Side-chain recognition between an antibody Fv and a DUF427 protein

A surface that mixes exposed hydrophobic side chains with charges of both signs poses a problem for any binder, which must cover the former without stranding the latter away from water. Here the surface belongs to a DUF427 domain-containing protein from Actinomycetota, and the binder is an antibody Fv. All structures and binding effects are computed rather than measured, and may be mistaken.

Target: MTKAVFDGVVLAESDDVKVVEGMTYFPLESLTEGVLLDSPTTSRCVWKGKARYWHVQGKSEIATDAAFAYEKPWPLARRLVSDRVAFWQGVEVVED

Starting Fv: VH: QITLKESGPTLVKPTQTLTLTCTVSGFSLTQYLVHWIRQPPGKALEWLGVIYSDGVTEYNAAFMSRLTITKDNSKNQVVLTMNNMDPVDTATYYCARDGTEFDPRSYWGQGTLVTVSS VL: DIQMTQSPSSLSASVGDRVTITCKASQDIDDVLAWYQQKPGKAPKLLIYDASTRATGVPDRFSGSGYGTDFTFTISSLQPEDIATYFCQQFNSLPLTFGQGTKLEIK

A model of the two together, with the target as the first chain:
Amino acid sequence: MTKAVFDGVVLAESDDVKVVEGMTYFPLESLTEGVLLDSPTTSRCVWKGKARYWHVQGKSEIATDAAFAYEKPWPLARRLVSDRVAFWQGVEVVED
Amino acid sequence: QITLKESGPTLVKPTQTLTLTCTVSGFSLTQYLVHWIRQPPGKALEWLGVIYSDGVTEYNAAFMSRLTITKDNSKNQVVLTMNNMDPVDTATYYCARDGTEFDPRSYWGQGTLVTVSS
Amino acid sequence: DIQMTQSPSSLSASVGDRVTITCKASQDIDDVLAWYQQKPGKAPKLLIYDASTRATGVPDRFSGSGYGTDFTFTISSLQPEDIATYFCQQFNSLPLTFGQGTKLEIK
Repeated sequence: MTKAVFDGVVLAESDDVKVVEGMTYFPLESLTEGVLLDSPTTSRCVWKGKARYWHVQGKSEIATDAAFAYEKPWPLARRLVSDRVAFWQGVEVVED
Repeated sequence: QITLKESGPTLVKPTQTLTLTCTVSGFSLTQYLVHWIRQPPGKALEWLGVIYSDGVTEYNAAFMSRLTITKDNSKNQVVLTMNNMDPVDTATYYCARDGTEFDPRSYWGQGTLVTVSS
Repeated sequence: DIQMTQSPSSLSASVGDRVTITCKASQDIDDVLAWYQQKPGKAPKLLIYDASTRATGVPDRFSGSGYGTDFTFTISSLQPEDIATYFCQQFNSLPLTFGQGTKLEIK
């Protein structure tokens, strides 16, 4: 069982994760409600496509652009990242 | 430092099987995918296929009947096997890794020229 | 398979010139296109991805544009170190496919 945790909040918990390039991708259905805040930030990957970002809500802190997803992944990435969200920038990913 | 290096025979006879090894450093094969790509002299690059971090492969349909890509994560090696070589398969063979959303570059080996000749 | 057709196949220009290379896809690939530089005896180097985004460390004299089927790569002021062959590549469909290349020489 893998969890994503930030500022005392479990953001996601699943035993169905994908690890791609050191990032753990959680199923969208495993997200805790209300933890993602809208962000205008996007980025482009050389092979996965366009990533959309969200801020992450902790108990008392917000992690800026700490969650991202590829909503229309390019072919090489589809099996790995479709319908999943990844976390970085201060979000801790723990197993067990 | 991320590196990839191709090794194997430089001369193969028609009908023989080619085996090339890509040795990687600076990243884990359990986390990154690796492509094989070739370039016939003076011609366009041709994508051969990819092996994913979880060991799943995808091949270019033009080569899939005689192409196998495998890896050994603990040895940092990705292996290309191509059966029934023909003089038209003469090319420089590259292994490559893509960049990421946080490191938007590409990483290629130096390439190895394989000549298929009697 | 998506065919990538580059024009011209070769060109010769002077230092300081604006150089333009085009790439045409046989099908709509949105903006899922990259440009590479390949110097003699070396592997390709990524310059532009996503049709218009420069890769890390790529000088701003290199640019790209386009959407759909017609794409353009531009060197705004040619430098001596830009002697190379330039390729486009599409990532919108498997198999990944490349243009045949444009060989750029300095007069």

Numbering is sequential along each chain. Binder residues are marked heavy or light, and unmarked residues belong to the target. The site includes loops bearing E21, V46, W47 and W74, a strand bearing R44, and the helical residues P75, L76, R79 and L80. Each variant is made from and compared with the reference, the best design so far.

The predicted effect of heavy Y52I/light Y49W on binding is a large reduction. Heavy I52 reaches L80 but loses the tyrosine's packing and hydrogen bond with L76. Light W49 still lies against R44, C45 and V46, while the backbone hydrogen bond from heavy G99 to W47 disappears. Either replacement could be responsible, and neither is kept.

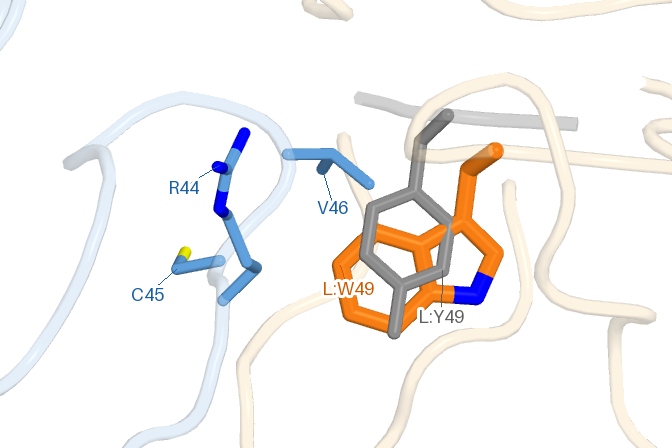
Light Y49W beside R44, C45 and V46, with the old side chain gray, the new one orange and target residues blue. In every panel, a dashed line is a polar contact in that particular model; some don't hold up in repeat predictions, and the text doesn't count them.

With heavy Y32G, the modelled complex seems more loosely bound. Glycine gives up the ring's contact with E21, which gains a salt bridge to heavy R97, and light D31 parts from R44. Lost packing or a more flexible loop may explain the cost. Tyrosine stays.

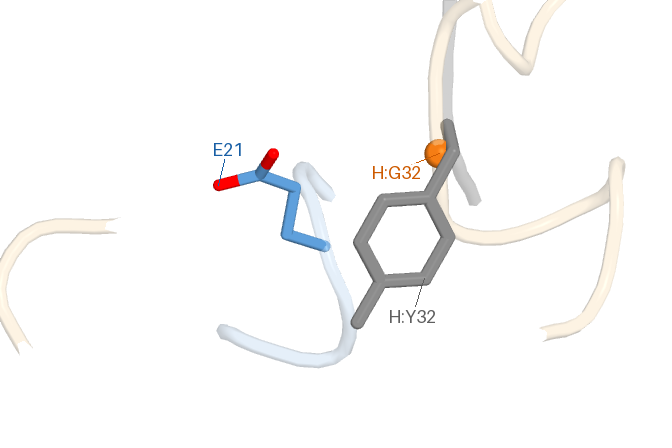
Heavy Y32G beside E21.

Given heavy S53P/G99S, binding is expected to diminish. Heavy P53 only grazes V19 and L80, while heavy S99 preserves the hydrogen bond to W47 and adds contact with V46. These contacts do not explain the decline, although both replacements restrict the backbone and might strain their loops. The pair is dropped.

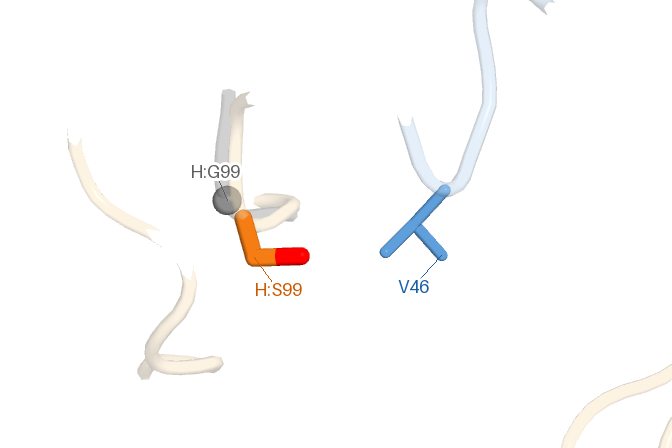
Heavy G99S beside V46.

Heavy R105Y/light F91Y is expected to weaken binding and is also dropped. Heavy position 105 loses a marginal contact with V46, while light Y91 meets V46 and W74 as phenylalanine does. An added hydroxyl may suit these nonpolar neighbours poorly, but its effect cannot be separated from the loss of arginine.

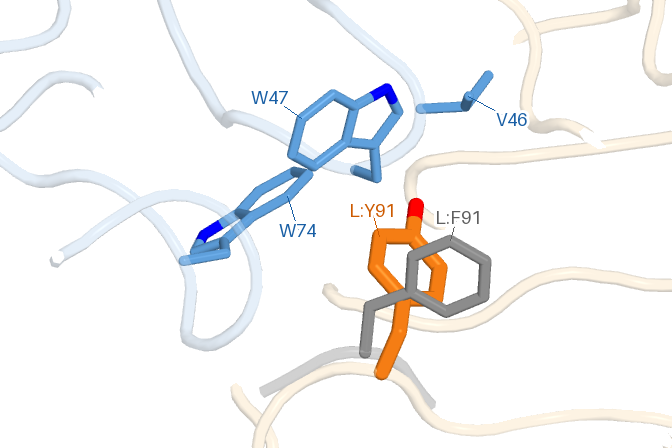
Light F91Y beside V46, W47 and W74.

Judged against the reference, the computed effect of light F91L is an improvement. Phenylalanine rests against V46 and W74, whereas leucine only brushes them and P75. Since less contact is favoured, the ring may crowd this part of the interface. This variant becomes the reference.

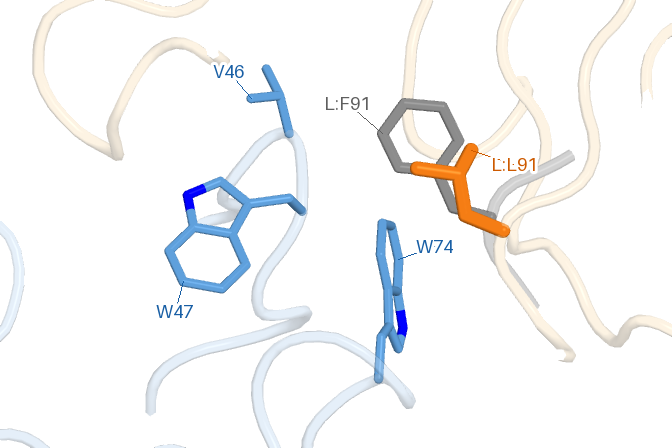
Light F91L beside V46, W47 and W74.

With light D31S, the predicted complex seems more tightly bound, and serine is carried forward. The aspartate's salt bridge to R44 goes, and serine makes no lasting target contact, but light Y49 gains a hydrogen bond to the R44 backbone. Because light D50 already pairs with R44, another carboxylate may not repay the cost of shedding its water.

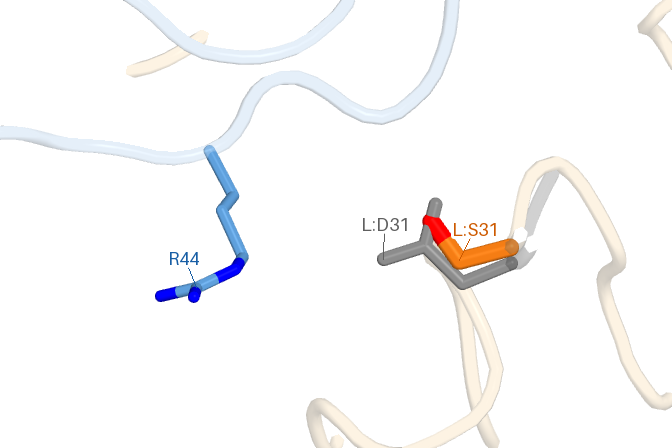
Light D31S beside R44.

Given heavy Y52H, predicted binding is essentially unaltered, so tyrosine stays. Histidine maintains packing with L76 and L80 but loses the hydrogen bond to the L76 backbone, and light L96 slips off L76. This suggests that a ring against the helix matters more than the hydrogen bond.

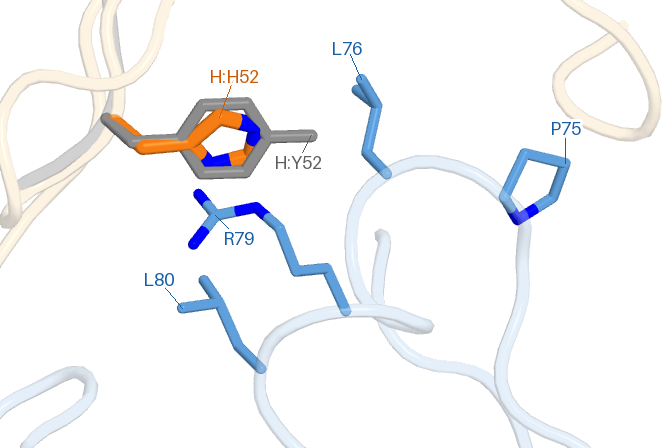
Heavy Y52H beside P75, L76, R79 and L80.

Heavy D54Q is expected to weaken binding. Neutral glutamine forfeits the salt bridge to R79 and merely skims V19 and L80. R79 pairs with heavy E58 instead and leaves heavy V56, apparently a poorer arrangement. Aspartate is retained.

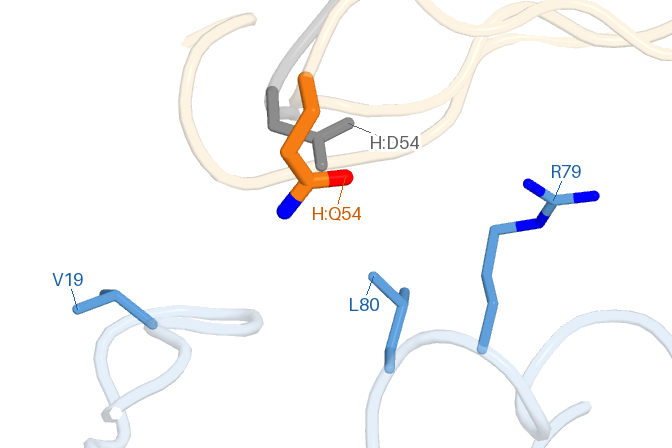
Heavy D54Q beside V19, R79 and L80.

The predicted effect of light L94M is neutral. Leucine contacts L76 in the reference, and the longer methionine reaches P75 as well. The cost of ordering a flexible side chain may offset the extra coverage, and leucine remains.

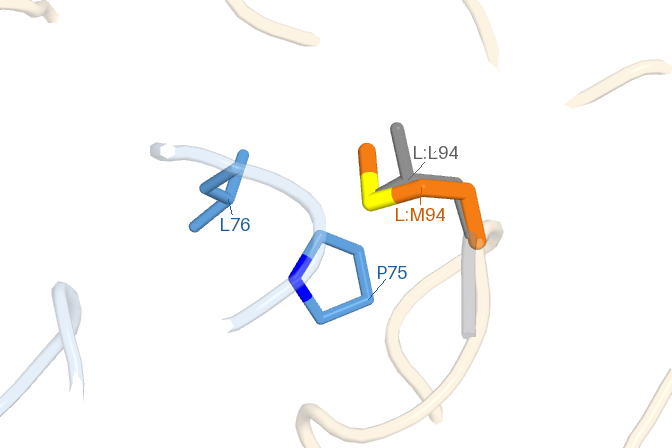
Light L94M beside P75 and L76.

With heavy V56L, the modelled complex seems about as tightly bound as before. Either aliphatic side chain lies against R79, which now also meets heavy Y52. Valine appears large enough for this role and is kept.

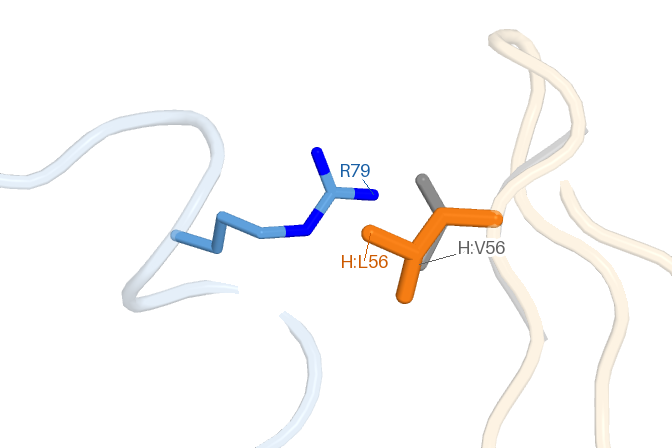
Heavy V56L beside R79.

Given heavy Y32N/light T53F, expected binding is about the same. Asparagine retains little contact with E21, whereas phenylalanine covers R44 more fully than threonine does. Heavy Q31 shifts its contacts towards V19 and the G22 backbone, and light Y49 loses its hydrogen bond to R44. Gains and losses may cancel, and the reference stands.

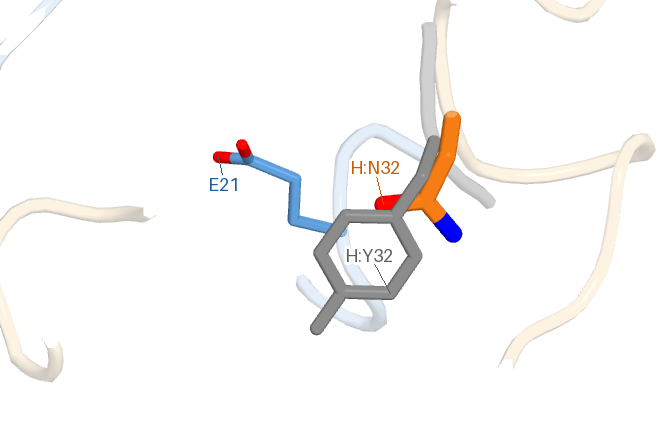
Heavy Y32N beside E21.

Heavy F102L/light T53S is expected to leave binding much as it is. Phenylalanine spans M23, F68 and W88, of which leucine keeps only W88, while light position 53 stays at the fringe of R44. Heavy E101 also loses contact with C45, and light Y49 its hydrogen bond. The contacts do not explain this tolerance, and neither replacement is adopted.

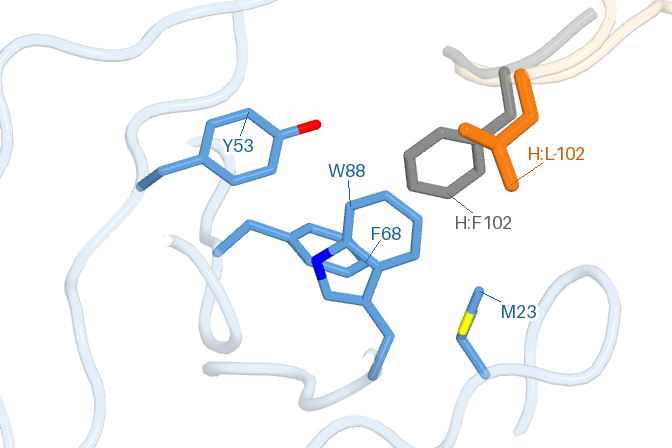
Heavy F102L beside M23, Y53, F68 and W88 of the target.

The computed effect of light L91S is neutral, and leucine stays. Serine loses the faint contact with V46 and, like leucine, only grazes W74 and P75. That a small polar residue serves equally well suggests that the earlier gain here comes from removing the ring.

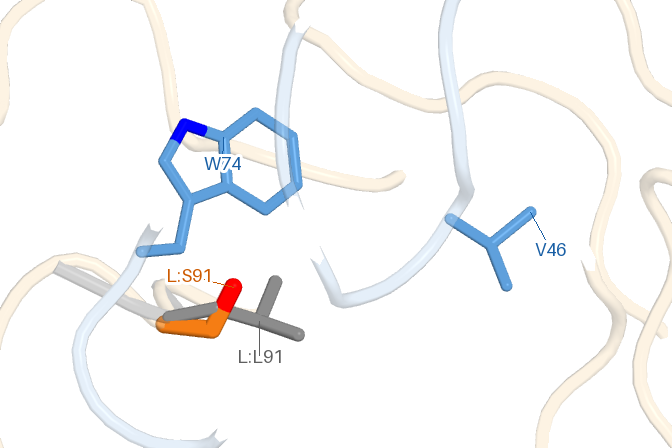
Light L91S beside V46 and W74.

With heavy Y52W, the predicted complex seems just as tightly bound. The indole reproduces both the packing against L76 and L80 and the hydrogen bond to the L76 backbone. The position appears to accept aromatic rings of different sizes, and tyrosine is retained.

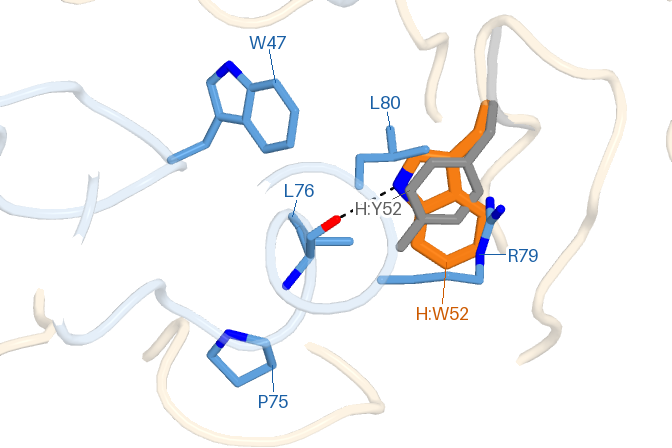
Heavy Y52W beside W47, P75, L76, R79 and L80.

Given heavy T100N, binding is expected to be largely unchanged. Both small polar residues sit against E21, while neighbouring heavy E101 trades contact with C45 for F68. The exchange appears even, and threonine stays.

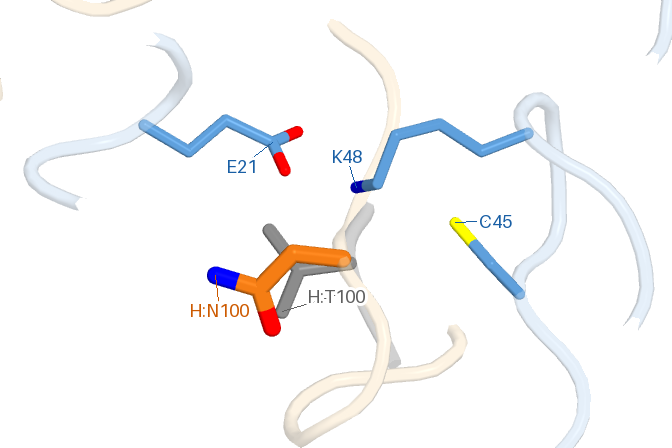
Heavy T100N beside E21, C45 and K48.

Heavy S53N/light L96Y is expected to improve binding. Where serine scarcely reaches V19, asparagine forms a hydrogen bond to its backbone and lies against V20. Light Y96 maintains contact with L76, and new packing joins heavy V50 to L76, heavy Y52 to R79 and heavy D98 to V46. The amide's longer reach, a snugger enclosure of L76, or both may account for the gain. The pair enters the reference together.

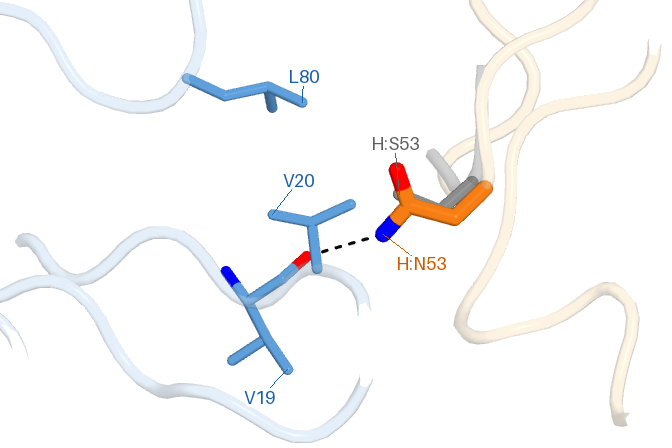
Heavy S53N beside V19, V20 and L80.

Against this reference, the predicted effect of heavy N53M/D98L is neutral. Methionine keeps contact with V20 and exchanges the V19 hydrogen bond for packing with L80. Heavy L98 holds W47 but releases V46, and light Y49 loses its hydrogen bond. New nonpolar contact, including heavy L33 against L76, may balance the losses. Neither replacement is kept.

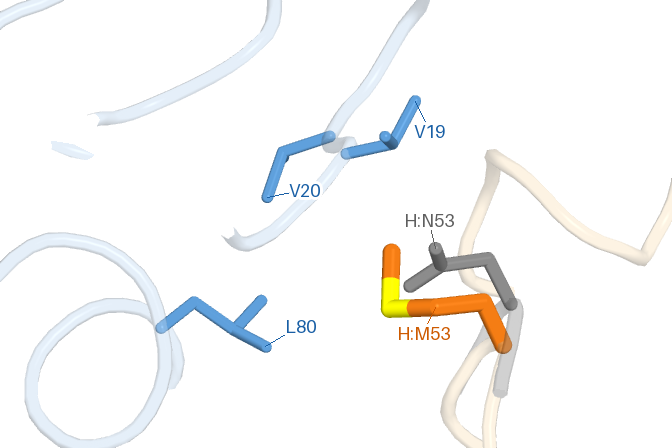
Heavy N53M beside V19, V20 and L80.

The best design overall carries heavy S53N and light D31S/F91L/L96Y. It is predicted to bind far better than the starting Fv, and its interface is modelled with confidence.

Final Fv: VH: QITLKESGPTLVKPTQTLTLTCTVSGFSLTQYLVHWIRQPPGKALEWLGVIYNDGVTEYNAAFMSRLTITKDNSKNQVVLTMNNMDPVDTATYYCARDGTEFDPRSYWGQGTLVTVSS VL: DIQMTQSPSSLSASVGDRVTITCKASQDIDSVLAWYQQKPGKAPKLLIYDASTRATGVPDRFSGSGYGTDFTFTISSLQPEDIATYFCQQLNSLPYTFGQGTKLEIK

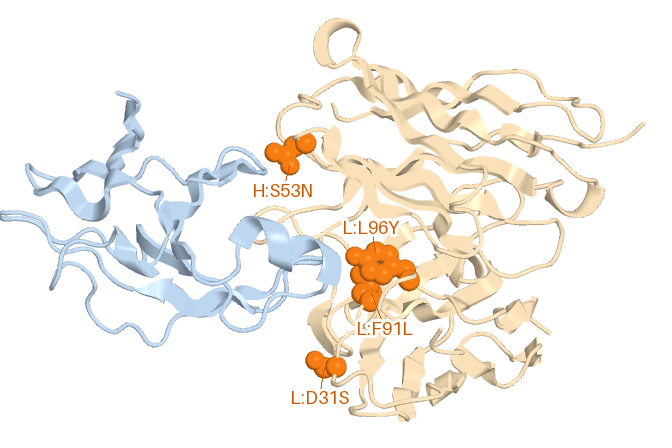
The final complex, with the target pale blue, the binder pale orange and the side chains that differ from the start as orange spheres.

At the target's helix, the predictions favour an aromatic ring at heavy 52 against L76 and L80, aspartate at heavy 54 opposite R79, and nonpolar side chains at heavy 56 and light 94. Asparagine at heavy 53, reaching the V19 backbone, and tyrosine at light 96, beside L76, are favoured as a pair. Around R44, the preferred arrangement keeps light Y49 and light D50 but has neutral serine at light 31. Heavy G99 bonds to W47, and heavy E101 to K48 and Y70, although no variant isolates their contributions. Heavy F102 covers the patch around W88, where leucine also appears tolerable.

The predictions argue against an aromatic ring at light 91, where leucine or serine suffices, against glycine at heavy 32, and against removing the charge at heavy 54. Heavy Y52I/light Y49W, heavy S53P/G99S and heavy R105Y/light F91Y are disfavoured as combinations. On this surface, added contact often leaves predicted binding unchanged, and giving up a ring contact or a seemingly redundant salt bridge can improve it.